# Substitutions in a minibinder against a Cerasicoccus RNA-binding protein

The target is an RNA-binding protein from Cerasicoccus.

Target sequence: MAGQNHLLIDGYNVIHQWPDFAVRFKRDPAGTCDQLVEAVRVIHDIDNYRVTTVFDGRGAMVDVQYPGEIRTFAVLYSPSDLSADGLIEQIVKNAKIPGTCTVVSRDNLIAESIRASGGFAIRPEELADWIKRCEGRSRQTITQKQKAVRLAWKESNPWDALDGLK

Starting binder sequence: DDDEDELEEIMTEFEILYVAVYIYLSSSGSSNNPRIQRYKRRLQRIHARFWRRLAAAESGGDSPDADDYEELYEELRDLRELKEDLKDQ

Here is the predicted structure of the unmutated complex.
């Protein structure tokens, strides 16, 4: 057990690297953060990753939120005295299996630190490509399930004979 | 699948909360404060018990049973309470 892969995302780092998000962030910071969190949900759902998005916070302690009450899909706000990338480094260092961790950041120093701890680091553009691949697979999976349901419905449903009466 | 999802949820919450408490206690300005040291020992005991219970739940390759989950949730509750106690300081 417990070998499930974990994606850790430096939230503001990604937002500032994606041009459309960076522009929107200026006018709607909270809404843009929500959009990022929802954009990465497909990686959790399709690739079965634990996903944790980390933002810089202002409190004394880490603030933890679980959108949709799914504990493998978390949003964290770092305390005021620790950056989001610092919190990510601590999560990887304290993980049972650091090699299951993949961190998303543009910062090369953080990437080197994560790799030194045994984890993996990818850039925000690689995350964007990953999301697109998962979205494509999600559509294919839904379509296949819809076809199977429709086929089973046609084969077992007496109402199919009535469609011709209309 | 359902058992695997629940166990991964428990583990994820535990790992995150552990780090949250750990960095708070580490960054508190008085490393020699007896009160902080008592909280650190409490955290260490919760950590040790959780991983021991997790290892026992996974032994033999069988899926965890209801007693295994109850024990893991007990450690999660203890960790949540520790975090709340620190917030009330």
């Amino acid at each position: 057990m417990a070998g499930q892969n974990h994606l850790l995302i430096d939230g503001y780092n990604v937002i500032h690297q994606w041009p459309d998000f960076a522009v929107r962030f200026k006018r709607d910071p909270a809404g843009t953060c929500d959009q990022l969190v929802e954009a990465v949900r497909v990686i959790h759902d399709i690739d079965n990753y634990r996903v944790t998005t980390v933002f810089d916070g202002r409190g004394a302690m880490v603030d933890v939120q679980y959108p949709g009450e799914i504990r493998t899909f978390a949003v964290l706000y770092s305390p005021s005295d620790l950056s989001a990338d610092g919190l990510i480094e601590q999560i990887v260092k304290n993980a049972k299996i650091p090699g299951t961790c993949t961190v998303v950041s543009r910062d090369n120093l953080i990437a080197e630190s994560i790799r030194a701890s045994g984890g993996f680091a990818i850039r925000p553009e690689e995350l964007a490509d990953w999301i697109k691949r998962c979205e494509g697979r999600s559509r294919q999976t839904i379509t296949q399930k819809q076809k199977a349901v429709r086929l089973a419905w046609k084969e077992s449903n007496p109402w199919d004979a009535l469609d011709g009466l209309k | 699948d359902d058992d695997e999802d629940e166990l991964e949820e428990i583990m994820t919450e535990f790992e995150i909360l552990y780090v949250a408490v750990y960095i708070y206690l580490s960054s508190s300005g008085s490393s020699n404060n007896p009160r902080i040291q008592r909280y650190k020992r409490r955290l260490q005991r919760i950590h040790a018990r959780f991983w021991r219970r997790l290892a026992a739940a996974e032994s033999g390759g069988d899926s965890p049973d209801a007693d295994d989950y109850e024990e893991l949730y007990e450690e999660l509750r203890d960790l949540r309470e520790l975090k709340e106690d620190l917030k009330d300081q």

All structures and binding outcomes described here are computational predictions, and none has been measured.

## 1. E58K

The predicted outcome of E58K is a large loss of binding relative to the starting design. E58, on the binder's second helix, rests against target M1, whereas the lysine variant cannot be placed reliably on the target. The charge reversal may be responsible, although so modest a contact hardly explains the size of the loss. The starting design remains the current lead.

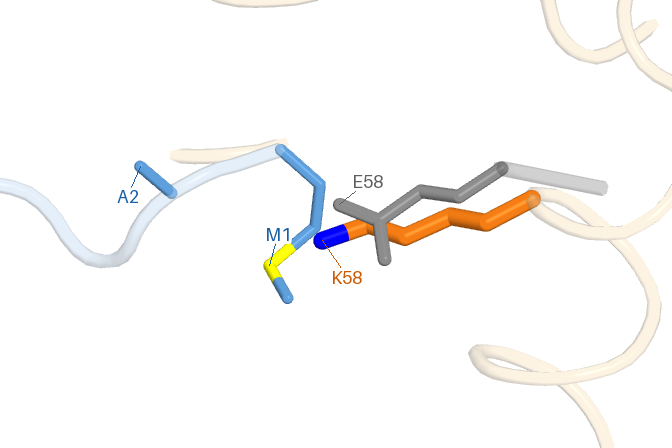
E58K beside target M1 and A2, with the old side chain in gray, the new one in orange and target residues in blue. Here and below, any dashes link polar atoms that lie close in one sampled model; the text counts only contacts that most of the models share.

## 2. E15Q/E58F

With E15Q/E58F in place, the binder is predicted to bind far more loosely than the current lead, and its position becomes uncertain. Glutamine removes the charge with which E15, on the first helix, forms a salt bridge to target R50, while phenylalanine puts a bulky ring near target M1. Either substitution could account for the loss, and neither is kept.

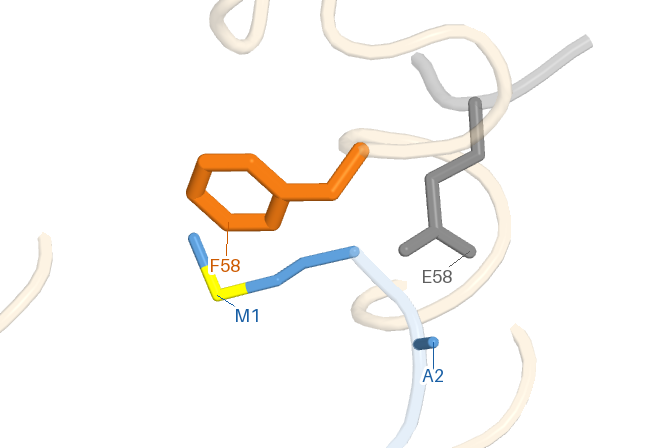
The E58F substitution near target M1 and A2.

## 3. E8Q

E8Q seems to leave predicted affinity intact. Glutamine lies against target Q4 just as the similarly sized glutamate does, which suggests that this first-helix contact does not need a negative charge. The current lead is retained.

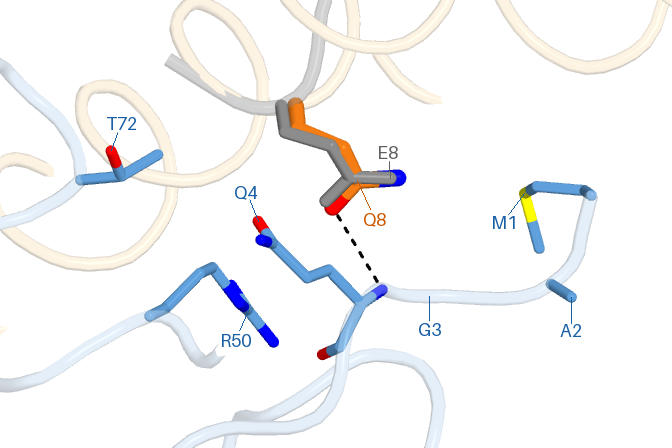
E8Q among target M1, Q4, R50 and T72.

## 4. L76Y

Predicted affinity for the L76Y variant goes down sharply. Binder L76, on the third helix, only grazes target R71, and with tyrosine no dependable complex emerges. The larger ring may crowd the surroundings of that arginine or disturb the binder's own helical packing. Leucine stays.

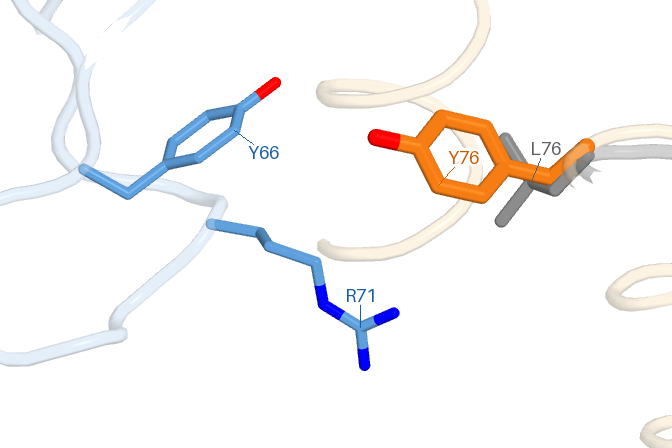
L76Y laid onto the earlier design's pose, near target Y66 and R71.

## 5. Y24I/L76F

The variant evaluated is Y24I/L76F, and it is modelled as a much looser binder than the current lead, with no settled orientation. Binder Y24 normally covers target loop residues A60 and M61, which the shorter isoleucine may fail to reach. Phenylalanine also places another aromatic ring at binder position 76, so the loss cannot be assigned to either substitution. Both are discarded.

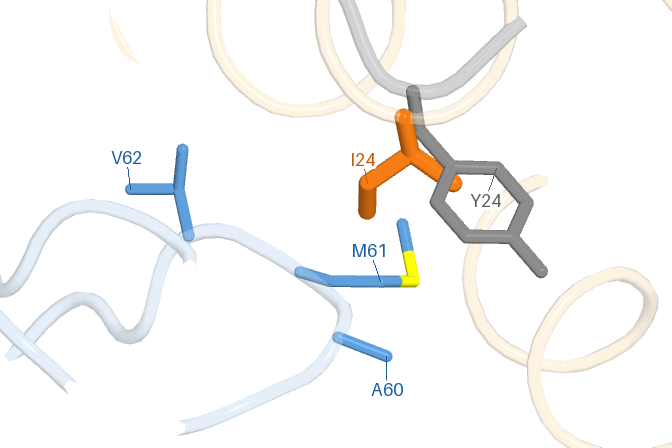
Y24I superimposed on the earlier design's pose, beside target A60, M61 and V62.

## 6. E9K

For E9K, the overall prediction is poorer binding. Binder E9, on the first helix, sits against target R71 and T72 and makes a salt bridge with the arginine. Lysine plausibly turns that attraction into repulsion, although the variant's placement is too uncertain to show its contacts. The current lead keeps E9.

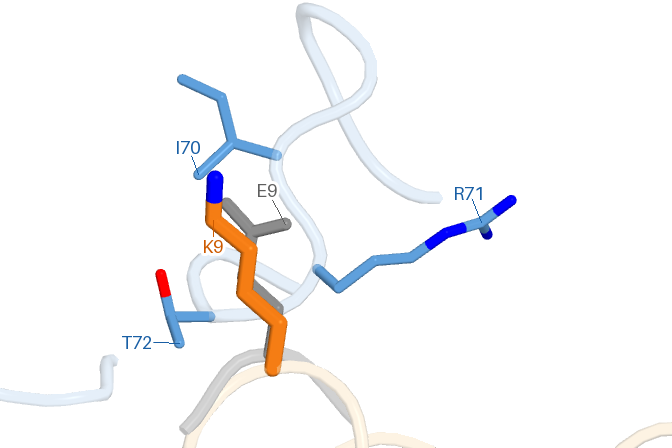
E9K next to target I70, R71 and T72.

## 7. I23M

The computed outcome of I23M is a severe loss of binding. Binder I23, on the first helix, fits among target V62, P79 and Q90, but the methionine variant finds no convincing binding mode. Both residues are hydrophobic, so shape is the likelier cause: a long, flexible chain may suit this site less well than a compact, branched one. Isoleucine is retained.

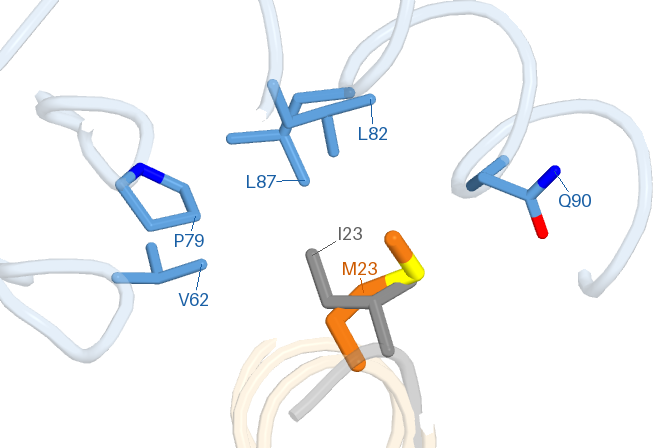
I23M surrounded by target V62, P79, L82, L87 and Q90.

## 8. V19L/S27K

Once V19L/S27K is introduced, the binder is expected to bind more tightly, and this variant becomes the current lead. Both positions lie on the first helix. V19 touches Q90, I91 and N94 on a target helix, whereas the longer leucine meets L87 and I91. S27 scarcely reaches target D81, but lysine lies against it and forms a salt bridge.

Elsewhere, binder I16 gains contact with target Y66, while binder M11 and Y18 lose target A2 and N94, respectively. More hydrophobic packing and the new charge pair are both plausible sources of the gain, and their contributions cannot be separated.

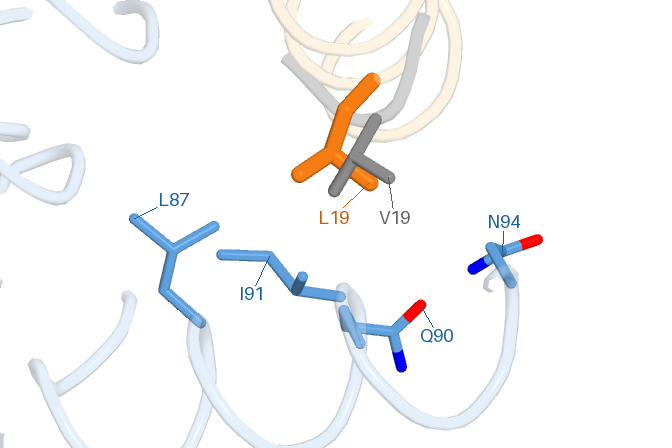
V19L facing target L87, Q90, I91 and N94.

## 9. V21L/I23M

V21L/I23M seems to diminish predicted affinity greatly, leaving the bound arrangement unresolved. In the current lead, binder V21 just brushes target M61, and I23 rests on target L82 and Q90. Since I23M alone is damaging in the starting design, methionine may be explanation enough, and the effect of V21L is unknown. Neither is carried forward.

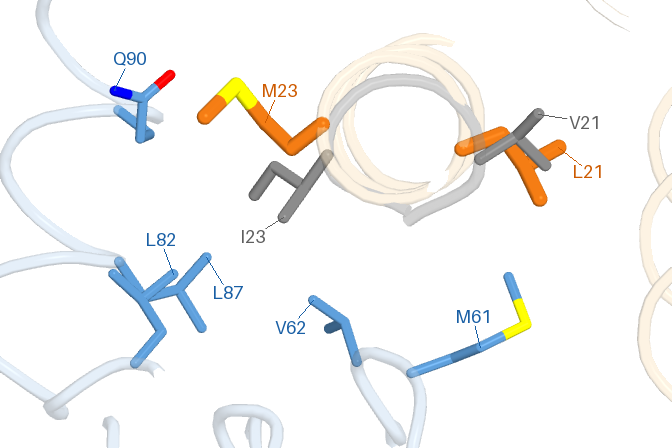
V21L/I23M laid onto the earlier design's pose, with target M61, V62, L82, L87 and Q90.

## 10. L7H/E13V

Predicted affinity for L7H/E13V falls steeply, and no reliable complex is obtained. Binder L7 has no consistent target contact in the current lead, whereas E13, on the same helix, lies along target R71 and forms a salt bridge with it. Valine cannot supply that charge, and histidine might separately unsettle the start of the helix. The pair is dropped.

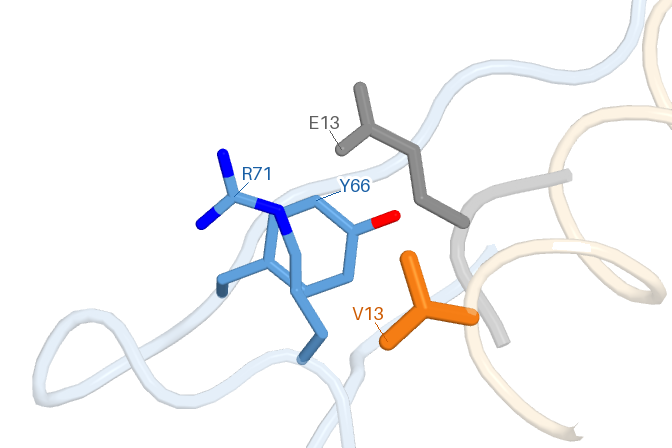
E13V overlaid on the earlier design's pose, near target Y66 and R71.

## 11. I16D

Here the substitution is I16D, and the result is predicted to be a far looser binder than the current lead. Binder I16, midway along the first helix, contacts target V64, Y66 and L76. The aspartate variant has no well-defined placement, probably because a charged group is costly to bury against this largely nonpolar surface. I16 is kept.

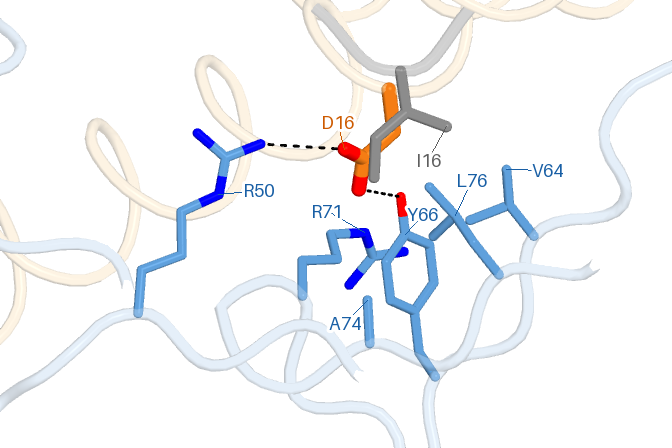
I16D with target residues including V64, Y66, A74 and L76.

## 12. I23V

On balance, I23V leaves predicted binding about the same. Isoleucine's contacts with target L82 and Q90 give way to glancing ones between valine and target P79, L82 and L87. Set beside I23M, this suggests that a compact, β-branched side chain matters more here than filling the site completely. The current lead does not change.

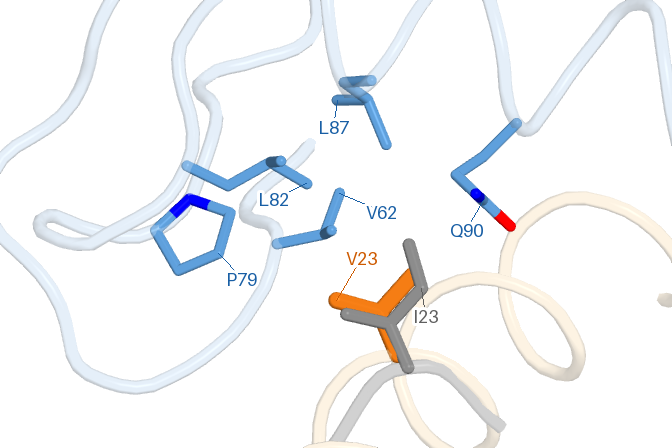
I23V among target V62, P79, L82, L87 and Q90.

## 13. E8L/E15Q

The modelled outcome of E8L/E15Q is a large loss of binding, with no trustworthy docking arrangement. Leucine replaces a polar neighbour of target Q4, and glutamine again removes the charge that pairs with target R50. Both variants containing E15Q fare badly, which points to that salt bridge, though neither isolates it. The current lead keeps both glutamates.

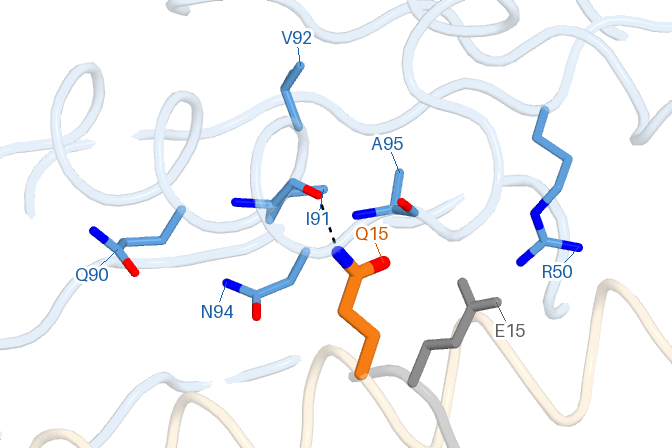
E15Q near target R50, I91, N94 and A95.

## 14. T12R/L19F

Carrying T12R/L19F, the binder is predicted to hold the target much more loosely, and its orientation is undetermined. Binder T12 nestles among target R50, R71 and T72, so arginine would bring bulk and positive charge into an already positive site. Phenylalanine may also be too large for the space that L19 occupies against target L87 and I91. Neither substitution is retained.

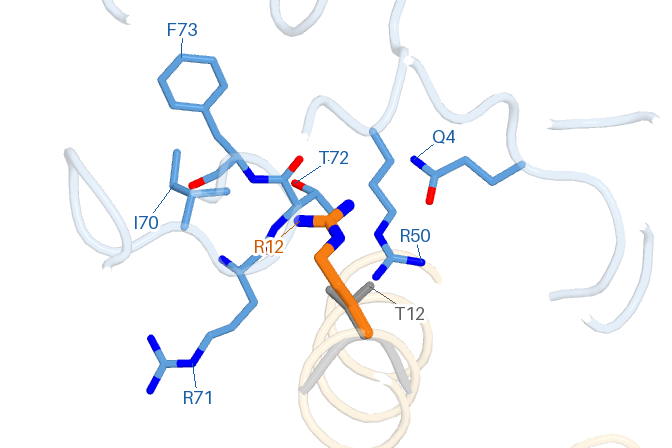
T12R laid onto the earlier design's pose, with target residues including R50, R71 and T72.

## 15. E13V/K87H

E13V/K87H appears to diminish computed affinity. Valine still touches target R71, but the salt bridge is gone, and binder T12 also loses contact with that arginine. On the third helix, histidine gives up the faint contact between K87 and target M61. The missing salt bridge is the likelier cause, consistent with L7H/E13V, although K87H may contribute. The current lead stands.

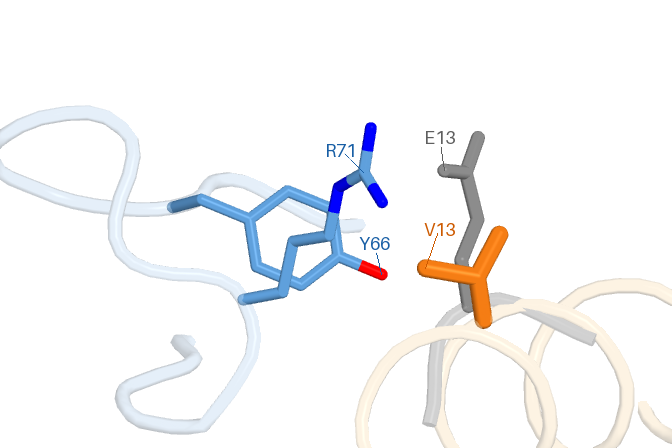
E13V alongside target Y66 and R71.

## 16. T12A

Predicted affinity for the T12A variant goes up substantially, making it the current lead. Alanine keeps threonine's contacts with target R50 and T72 but no longer touches R71. Binder E9 gains contact with target I70, while binder L19 loses target L87.

The smaller side chain may let the first helix settle more comfortably against the target loop, without a hydroxyl group to bury. Alanine also favors helical structure more than threonine does. A preference for little bulk would fit the result for T12R/L19F as well.

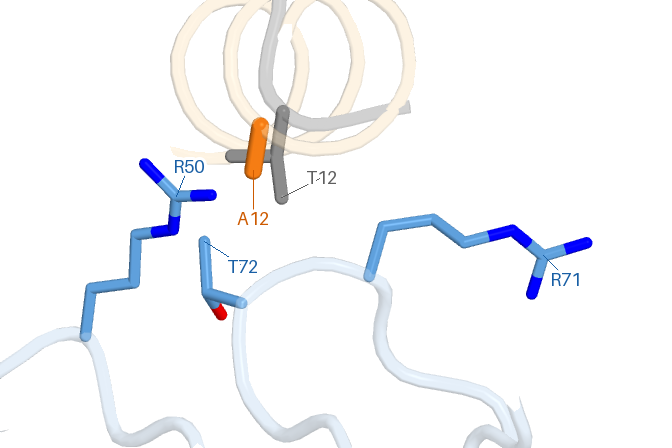
T12A beside target R50, R71 and T72.

## 17. W51N/L86I

The variant under evaluation is W51N/L86I, and it is predicted to bind about as tightly as the current lead. Asparagine loses the contact that W51, on the second helix, makes with target K96. Binder position 86, on the third helix, has no persistent target contact with either side chain. The tryptophan contact therefore appears dispensable, but the variant is not adopted.

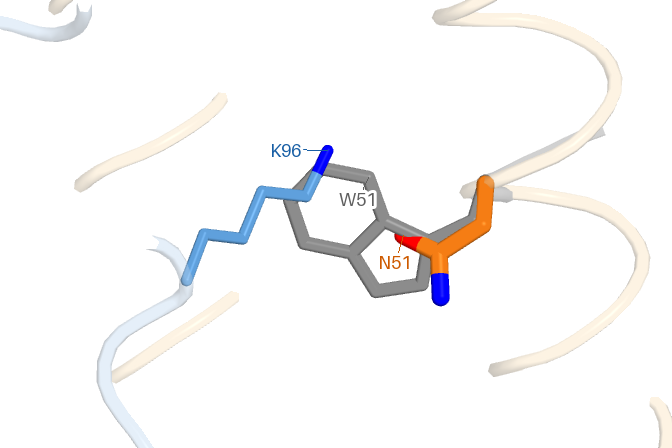
W51N next to target K96.

## 18. M11K/E15M

The net prediction for M11K/E15M is poorer binding. Binder position 11 makes no stable target contact before or after, while methionine at position 15 trades the salt bridge with target R50 for a marginal contact with target N94.

Around target R71, binder E9 gains a salt bridge and binder Y73 a hydrogen bond, but the like charge of binder R80 also comes close. Loss of the R50 pairing is a reasonable explanation, shared with both E15Q variants, though position 15 is never altered alone. Neither substitution is kept.

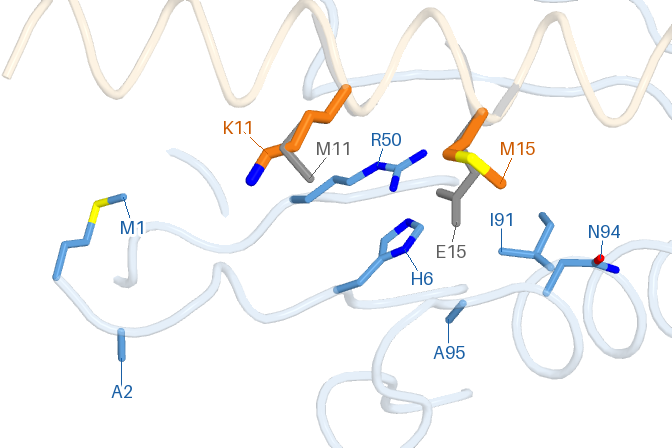
M11K/E15M with target residues including M1, A2, R50 and N94.

## The final design and what the target favors

The best design overall is variant 16, which carries T12A/V19L/S27K. Its interface is modelled with confidence, and it is predicted to bind far better than the starting design.

Final binder sequence: DDDEDELEEIMAEFEILYLAVYIYLSKSGSSNNPRIQRYKRRLQRIHARFWRRLAAAESGGDSPDADDYEELYEELRDLRELKEDLKDQ

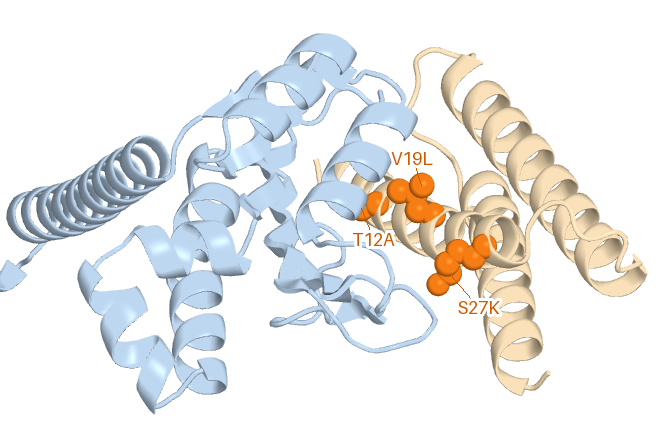
The whole final complex, with the target in pale blue, the binder in pale orange and the T12A/V19L/S27K side chains as orange spheres.

The predictions favor an interface carried by the binder's first helix, with a hydrophobic middle flanked by complementary charges. Toward the helix's start, they favor acidic residues: E13 pairs with target R71, E15 pairs with target R50, and E9 contacts R71 and hydrogen-bonds to its backbone. Among these, position 12 does best with a small alanine, the only gain traced to a single substitution.

Further along, the favored design has nonpolar side chains: I16 against target V64 and L76, L19 against target I91 and N94, and isoleucine or valine at position 23 near target L82. Binder A20 and Y24 meet the target loop from A60 to V62, though neither is tested alone. Beyond them, a positive K27 pairs with target D81 and hydrogen-bonds to the backbone of target A60, and it is favored jointly with L19.

The predictions argue against a positive charge at binder position 9, aspartate at 16 and methionine at 23. Paired substitutions also caution, less directly, against removing the acids at 13 and 15 or adding bulk at 12 and 19. Glutamine at 8 and loss of the tryptophan at 51 appear tolerated, but sparse contact does not make a position safe to change: both E58K and L76Y bring large predicted losses of binding.